# Antibody Fv variants against yeast Cx9C motif-containing protein 4

The target was mitochondrial Cx9C motif-containing protein 4 of Saccharomyces cerevisiae. Its site comprised helices and adjoining loops, with hydrophobic patches among charged and polar residues. All structures and outcomes were computed predictions, and no binding was measured.

Target sequence: MSNPCQKEACAIQDCLLSHQYDDAKCAKVIDQLYICCSKFYNDNGKDSRSPCCPLPSLLELKMKQRKLTPGDS

Starting Fv: VH: QVQLVQSGAEVKKPGSSVKVSCKASGGSWIVAAIHWVRQAPGQGLEWMGGIFFMTKKADYNQRFKGRVTITADESTSTAYMELSSLRSEDTAVYYCARLRGFVEYYDDIDYWGQGTLVTVSS VL: DIVMTQTPLSLSVTPGQPASISCRSSQSLLSIFRDTMLHWYLQKPGQSPQLLIYFASNRDSGVPDRFSGSGSGTDFTLKISRVEAEDVGVYYCMQSRLRPITFGQGTKLEIK

Co-folded model of the target and the binder:
């Protein structure tokens, strides 16, 4: 019984623990969560929710800050 | 609404252990971390460690040299902090907290428990 | 460990006057999202700490607009434009950029 994008959320925490929570060393796995969450909203609509995903407006901001394309896998 | 409720005050002898509980309620906690911060009388704040509920993996301030064990029970949304080999310098208020300002997730809530006074005296 | 240094350690202010608290970190607090991972807390007498400012300059919900934060890199400032009696307590800066999470020493603000 896993939440949408939970595997990606767990991967972030495993990476951060290994690197003193230095997010620069975990940028790739953080980006994978955003990509997963973008696909989740595209497939299920923006009113859908996962506790592992930011709300759509924050997700858009974070992906823009990372220069990621929505739906990119 | 989010709440963090801690176990009650304790009086301990040097060399013993204390285990403080922190029950979280309200909102979603699966992607939340619980942090433990202590404050000796008249002193500042010191981060001890934290645990992420989803993974149950803890991260520790090495300053405590393995004297701290942080655990979580996801089914009851309760975190625990155990401090062993107590000394008089460990007399402090121990807070559990959900902290805002981490980049890997949106966590829009900062909330602190009421604090638990642990007194270590002979 | 990232060392957080606050100045002053105590401050006595006449009501209605401004106050300013400085915090310096031993290294940059900038994240991969360009957020500055510096936060300000107030601990009122007998209470748990409460968040005032997150990411250097964003006020937490319910925090009066007389509180403002600024700074980048390693130098940060909390300002109170007009101090009120309810602002009494100890102010802490905190960094969340790297573990261990570290706090400044605290700045005690009193009304004179």
């Amino acid at each position: 019984m896993s939440n949408p994008c939970q595997k990606e959320a767990c991967a972030i925490q495993d990476c951060l623990l290994s690197h003193q929570y230095d997010d620069a060393k975990c940028a790739k796995v953080i980006d994978q969560l955003y990509i997963c969450c973008s696909k989740f909203y595209n497939d299920n609509g923006k009113d859908s929710r996962s506790p592992c995903c930011p709300l759509p407006s924050l997700l858009e901001l974070k992906m823009k800050q990372r220069k990621l394309t929505p739906g990119d896998s | 609404q989010v709440q963090l409720v801690q176990s009650g005050a304790e009086v301990k002898k040097p060399g013993s252990s204390v285990k403080v509980s922190c029950k979280a309620s309200g909102g979603s906690w699966i992607v939340a971390a619980i942090h433990w911060v202590r404050q000796a009388p008249g002193q500042g704040l010191e981060w001890m460690g934290g645990i992420f509920f989803m993974t149950k993996k803890a991260d520790y301030n090495q300053r405590f040299k393995g004297r701290v064990t942080i655990t979580a029970d996801e089914s009851t949304s309760t975190a625990y902090m155990e401090l062993s080999s107590l000394r008089s310098e460990d007399t402090a208020v121990y807070y559990c907290a959900r902290l805002r300002g981490f980049v890997e997730y949106y966590d829009d809530i900062d909330y602190w428990g009421q604090g638990t006074l642990v007194t270590v005296s002979s | 460990d990232i060392v957080m240094t606050q100045t002053p350690l105590s401050l006595s202010v006449t009501p209605g006057q401004p106050a300013s608290i400085s915090c310096r970190s031993s290294q940059s607090l900038l994240s991969i999202f360009r957020d500055t991972m510096l936060h300000w807390y107030l601990q009122k007498p007998g209470q748990s700490p409460q968040l005032l400012i997150y990411f250097a300059s964003n006020r937490d919900s319910g925090v009066p607009d007389r509180f403002s934060g600024s700074g980048s890199g390693t130098d940060f400032t909390l300002k109170i434009s007009r101090v009120e009696a309810e602002d009494v307590g100890v102010y802490y800066c905190m960094q969340s950029r790297l573990r261990p999470i570290t706090f400044g020493q605290g700045t005690k603000l009193e009304i004179k």

Residues were numbered sequentially along each chain. Heavy and light denote the binder's chains, and the starting Fv served as the first lead.

## Heavy lysine 57 to histidine

When heavy lysine 57 was changed to histidine, predicted binding stayed flat. This CDR-H2 position exchanged a salt bridge to target Asp14 for a hydrogen bond and still lay against target Leu17, suggesting that a polar partner sufficed. Lysine was retained.

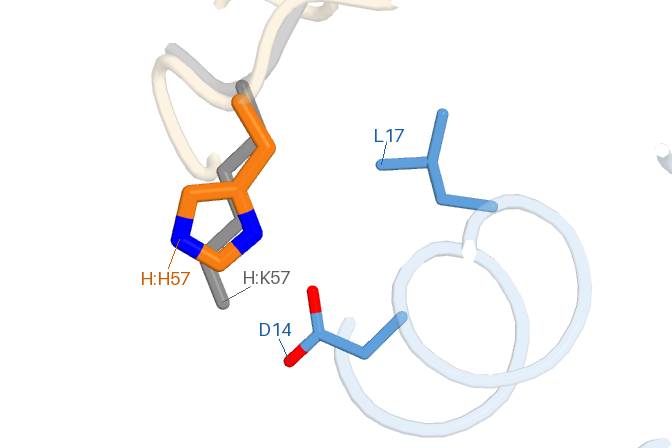
Heavy lysine 57 to histidine beside target Asp14 and Leu17, with the old side chain gray, the new orange and target residues blue. Throughout, dashed lines are the polar contacts of just the one model drawn; the text goes by what most predictions agree on, which may be fewer bonds.

## Heavy glutamate 104 to valine, light arginine 97 to isoleucine and light leucine 98 to alanine

With these three mutations, modelled binding about equalled that of the current lead, and none was kept. Heavy residue 104 shifted from target Leu16 to Ile30. In CDR-L3, light Ile97 lost arginine's salt bridges to target Asp22 and Asp23, and light Ala98 lost the Asp22 contact. Those interactions were apparently dispensable or offset elsewhere.

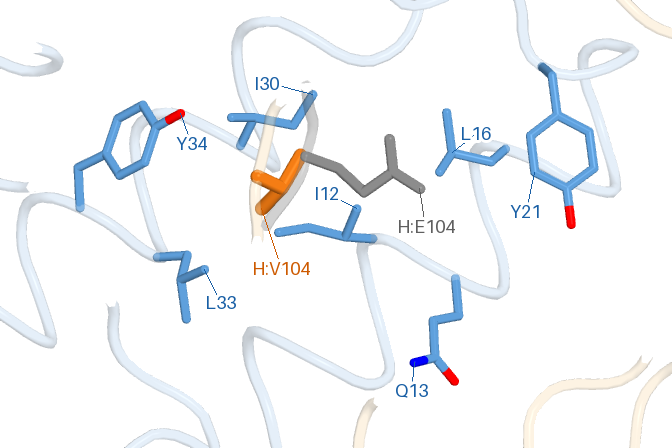
Heavy glutamate 104 to valine, with target residues including Leu16 and Ile30.

## Heavy isoleucine 30 to tyrosine and light phenylalanine 33 to isoleucine

Neither this candidate nor the current lead was predicted to bind better, so the lead stood. Heavy Tyr30 replaced a contact to target Pro51 with hydrogen bonds to Asn3 and Gln6. Light Phe33 had touched target Ile30, Tyr34, Lys62, Gln65 and Arg66, whereas isoleucine reached only Ile30. Gain and loss may have cancelled.

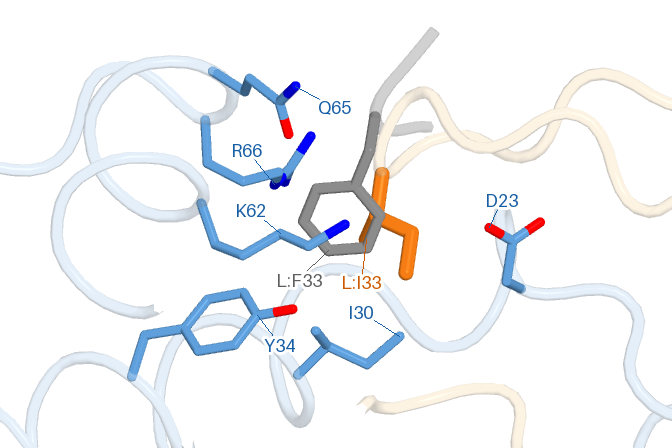
Light phenylalanine 33 to isoleucine near target Ile30, Tyr34, Lys62 and Arg66.

## Heavy isoleucine 30 to leucine and light aspartate 35 to tyrosine

This pair was expected to leave affinity intact and was not adopted. Heavy Leu30 only grazed target Pro51, where isoleucine had rested. Light Tyr35 met target Lys62 through a hydrogen bond and packing, which plausibly compensated for aspartate's salt bridge.

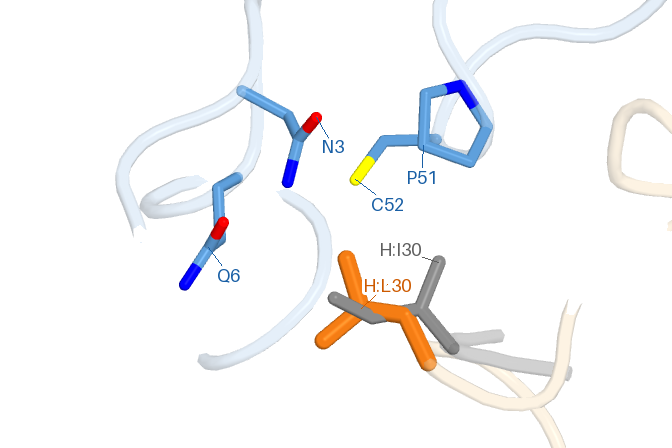
Heavy isoleucine 30 to leucine near target Asn3, Gln6, Pro51 and Cys52.

## Heavy phenylalanine 52 to tyrosine

When heavy phenylalanine 52 became tyrosine, predicted binding fell, and phenylalanine was retained. Both rings lay against target Gln13, so the direct contacts did not explain the decline. The added hydroxyl may have been awkward to accommodate; elsewhere, contacts to target Pro51 and Arg66 were lost while CDR-H3 gained others.

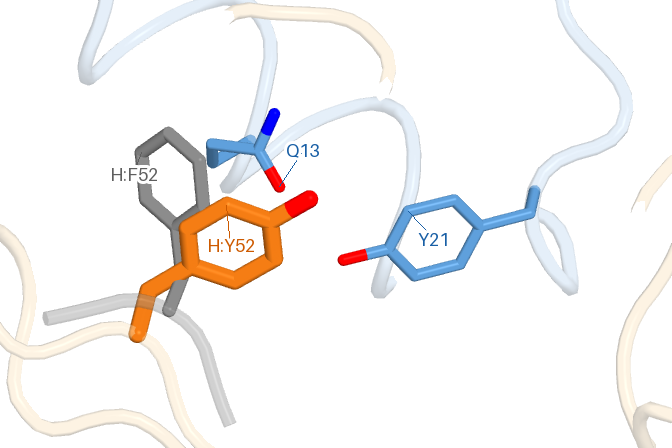
Heavy phenylalanine 52 to tyrosine beside target Gln13 and Tyr21.

## Heavy methionine 54 to serine, heavy tyrosine 106 to leucine and light phenylalanine 33 to tyrosine

With this combination, computed binding was weaker than for the current lead, which remained in place. Heavy Ser54 traded methionine's packing against target Gln6, Ala9 and Cys10 for a hydrogen bond to Gln13. Heavy Leu106 settled against target Cys53 and Pro54, whereas tyrosine had made little contact. Light Tyr33 added hydrogen bonds to target Asp31 and Gln65. The decline could not be assigned to one mutation.

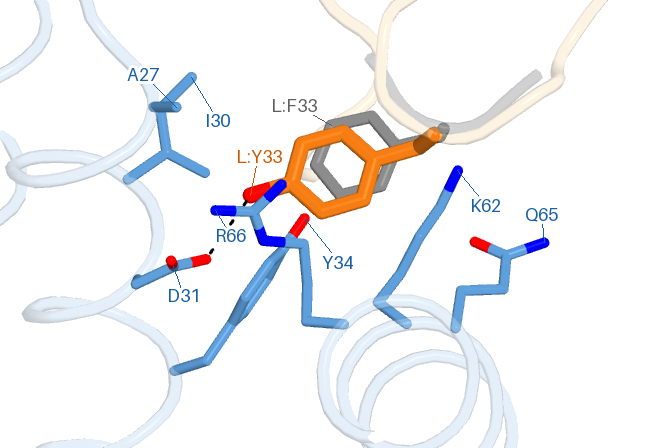
Light phenylalanine 33 to tyrosine near target Ile30, Asp31, Tyr34 and Gln65.

## Light isoleucine 32 to glycine

Light isoleucine 32 to glycine was expected to raise affinity, and this candidate became the lead. The CDR-L1 residue kept its backbone hydrogen bond to target Asp23 but shed packing against Asp23, Ala24, Ala27 and Arg66. Meanwhile, heavy CDR-H3 gained contacts to target Ile30, Arg49 and Leu58. Less bulk or greater backbone freedom may have let the Fv seat more comfortably.

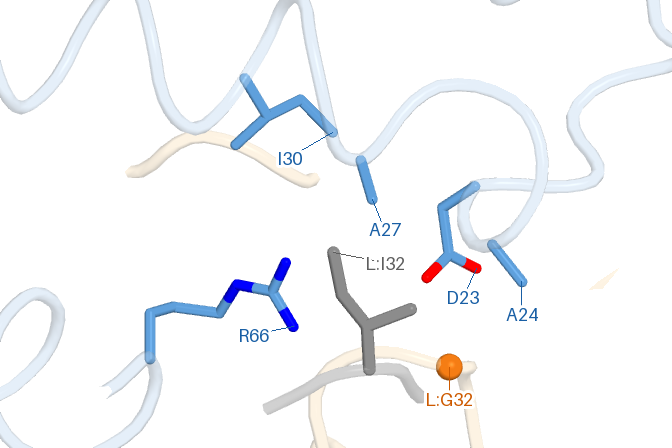
Light isoleucine 32 to glycine beside target Asp23, Ala24, Ala27 and Arg66.

## Heavy tyrosine 106 to alanine

Heavy tyrosine 106 to alanine was expected to raise affinity slightly and was carried forward. Alanine preserved the main-chain hydrogen bond to target Cys53 and the contact with Leu55, while giving up Arg49, Ser50 and Pro51. The backbone therefore seemed to matter more than the ring at this CDR-H3 position.

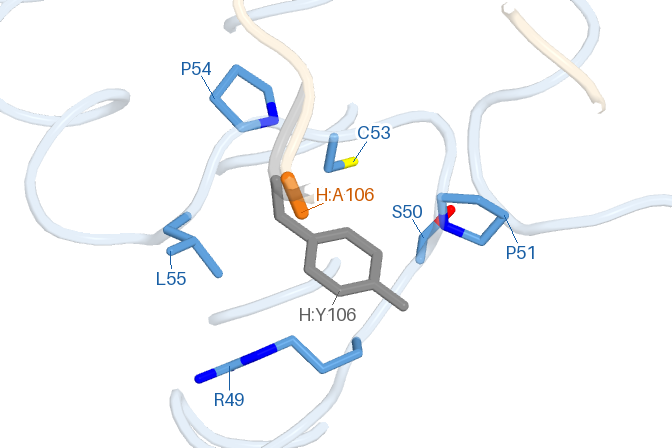
Heavy tyrosine 106 to alanine along the target segment from Arg49 to Leu55.

## Heavy phenylalanine 102 to arginine

When heavy phenylalanine 102 was mutated to arginine, predicted binding held level, leaving the lead unchanged. Phenylalanine had touched target Asp23 and Ile30. Arginine lost Ile30 but reached Leu16, formed a salt bridge with Asp23 and hydrogen-bonded to the Tyr21 backbone. The cost of desolvating its charge may have absorbed those gains.

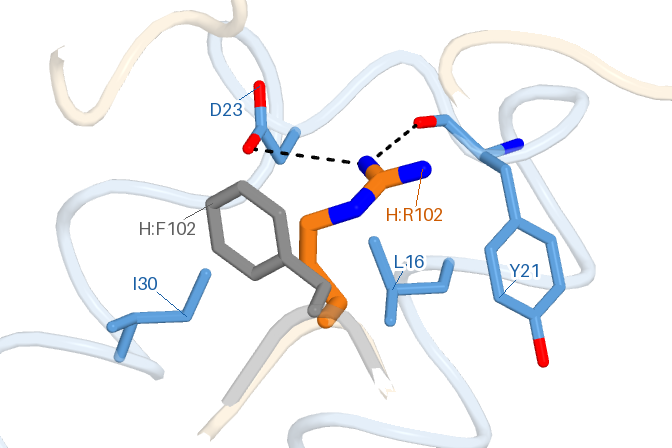
Heavy phenylalanine 102 to arginine among target Leu16, Tyr21, Asp23 and Ile30.

## Heavy methionine 54 to asparagine, phenylalanine 102 to proline and glutamate 104 to glutamine

With these mutations, modelled binding was about the same as for the current lead, and they were dropped. Heavy Asn54 largely lost methionine's packing, while heavy Pro102 kept target Asp23 and exchanged Ile30 for Leu16 and Tyr21. Heavy Gln104 touched target Leu58 as glutamate had, suggesting that its charge was not essential.

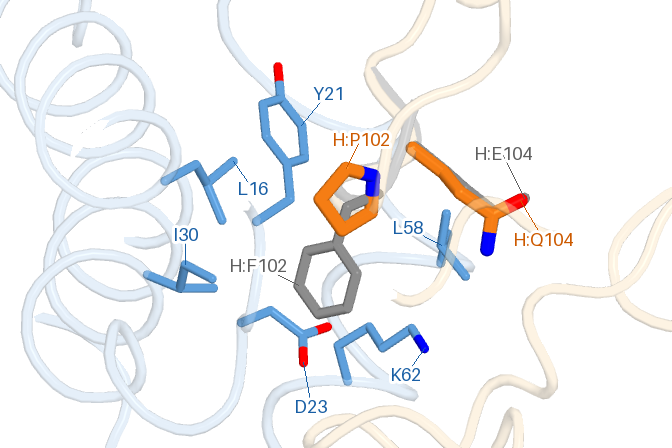
Heavy phenylalanine 102 to proline and glutamate 104 to glutamine near target Leu16, Tyr21, Asp23 and Leu58.

## Heavy isoleucine 30 to tyrosine, heavy aspartate 59 to tryptophan and light glycine 32 to tyrosine

Between this candidate and the current lead, the lead was by far the better predicted binder and was kept. Heavy residue 30 moved from target Pro51 to Gln6 and Cys52, and heavy residue 59 stayed on Leu17. Light Tyr32 restored packing against target Asp23, Ala24, Ala27 and Arg66, while heavy Phe102 lost Asp23 and Ile30. Given the earlier benefit of glycine, bulk at light 32 was a plausible cause, although it was not isolated.

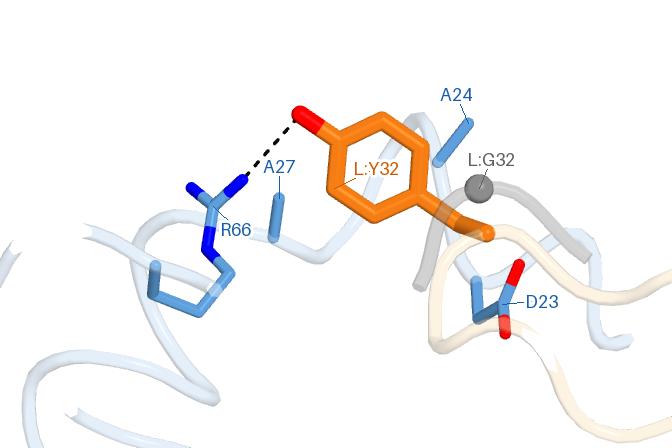
Light glycine 32 to tyrosine beside target Asp23, Ala24, Ala27 and Arg66.

## Heavy valine 103 to isoleucine and light phenylalanine 33 to asparagine

Together, these mutations were expected to increase affinity, and both entered the lead. The longer heavy Ile103 kept target Ile12 and also reached Leu33, extending a hydrophobic contact. Light Asn33 replaced broad aromatic packing with hydrogen bonds to target Tyr34 and Arg66 and a backbone hydrogen bond with Lys62, which may have suited these polar partners. Either mutation could have supplied the gain.

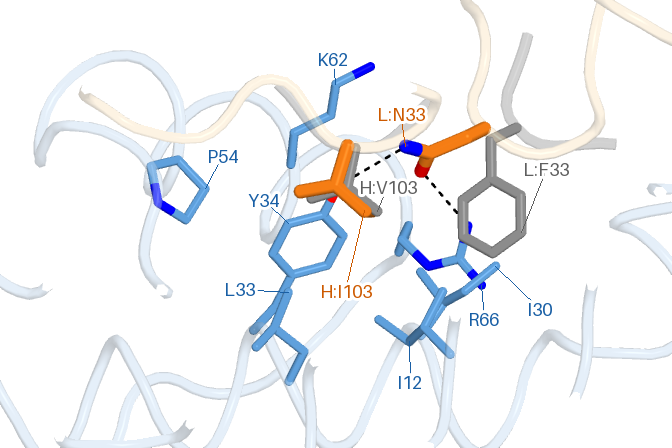
Light phenylalanine 33 to asparagine and heavy valine 103 to isoleucine with target Ile12, Leu33, Tyr34, Lys62 and Arg66.

## Heavy aspartate 59 to tryptophan

When heavy aspartate 59 to tryptophan was applied alone, predicted binding was essentially unchanged, and aspartate stayed. Both residues rested against target Leu17. This tolerance suggested that tryptophan had not, by itself, caused the earlier large decline.

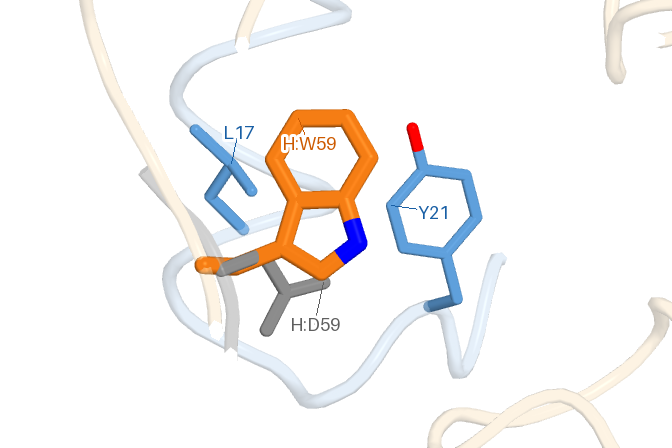
Heavy aspartate 59 to tryptophan beside target Leu17 and Tyr21.

## Heavy methionine 54 to serine, heavy threonine 55 to isoleucine and light arginine 97 to tyrosine

With this set, computed binding came out slightly stronger than for the current lead, and all three were adopted. Heavy Ser54 nearly withdrew from target Gln6 and Cys10, while heavy Ile55 lay against Cys10, Gln13 and Asp14, a surface threonine had only skimmed. Light residue 97 remained marginal near target Tyr21. Isoleucine may have taken over methionine's role on the helix, but its contribution was not tested separately.

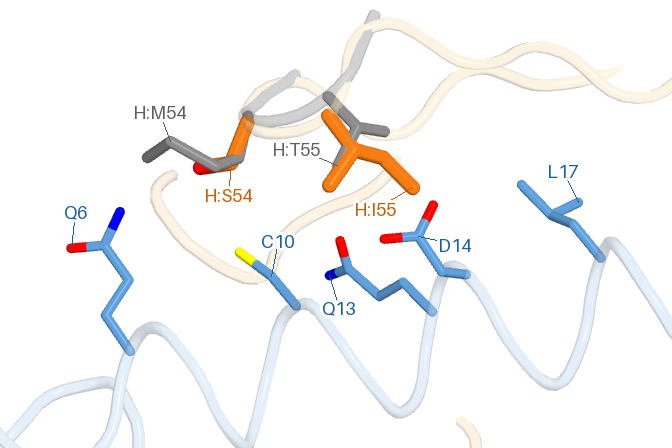
Heavy threonine 55 to isoleucine and methionine 54 to serine near target Gln6, Cys10, Gln13 and Asp14.

## Heavy valine 31 to tryptophan, phenylalanine 52 to histidine and aspartate 59 to leucine

Of the two designs, the current lead was predicted to bind far better than this candidate, which was discarded. In the lead, heavy Val31 touched target Cys52 and made a backbone hydrogen bond to Gln13, heavy Phe52 covered Gln13 and Leu17, and heavy Asp59 met Leu17. The candidate could not be placed reliably, so its contacts offered no explanation. Crowding by tryptophan and loss of the phenyl ring were both possible causes.

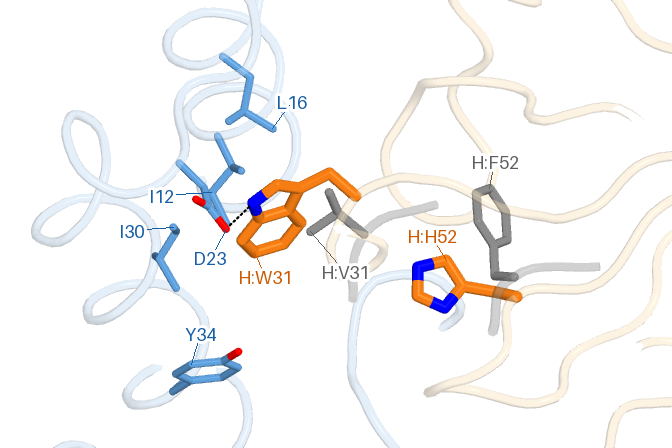
Heavy valine 31 to tryptophan and phenylalanine 52 to histidine, with the old binder superposed on the new pose and target Ile12, Leu16, Asp23, Ile30 and Tyr34 drawn.

## The final design and what the predictions favored

The best design carried serine 54, isoleucine 55, isoleucine 103 and alanine 106 in the heavy chain, and glycine 32, asparagine 33 and tyrosine 97 in the light chain. It was predicted to bind far better than the starting Fv, with a confidently modelled interface.

Final Fv: VH: QVQLVQSGAEVKKPGSSVKVSCKASGGSWIVAAIHWVRQAPGQGLEWMGGIFFSIKKADYNQRFKGRVTITADESTSTAYMELSSLRSEDTAVYYCARLRGFIEYADDIDYWGQGTLVTVSS VL: DIVMTQTPLSLSVTPGQPASISCRSSQSLLSGNRDTMLHWYLQKPGQSPQLLIYFASNRDSGVPDRFSGSGSGTDFTLKISRVEAEDVGVYYCMQSYLRPITFGQGTKLEIK

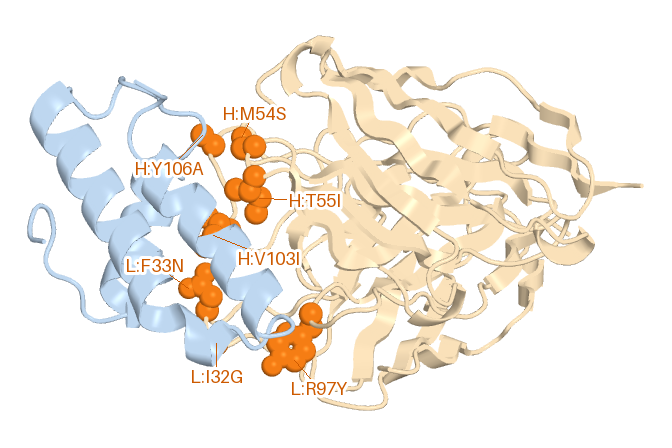
The final complex, with the target pale blue, the binder pale orange and side chains that differ from the start as orange spheres.

The predictions favored hydrophobic heavy-chain residues against the target helices: Phe52 on target Gln13 and Leu17, Ile55 on Cys10, Gln13 and Asp14, and Ile103 on Ile12 and Leu33. Heavy Tyr105, never varied, also covered target Leu33. Polar contacts completed the interface, with light Asn33 bonded to target Tyr34 and Arg66, heavy Lys57 paired with Asp14, and light Asp35 with Lys62. Hydrogen-bonding residues appeared able to replace either salt bridge. Support for heavy Ile55, heavy Ile103 and light Asn33 came only from combined mutations.

The clearest preference was for small residues where the backbone made the hydrogen bond: glycine at light 32, facing target Asp23, and, more weakly, alanine at heavy 106, facing target Cys53. Heavy 59 and 102 accepted very different side chains. The predictions disfavored bulk at light 32, tyrosine at heavy 52, and the combined replacement of heavy 31, 52 and 59 by tryptophan, histidine and leucine.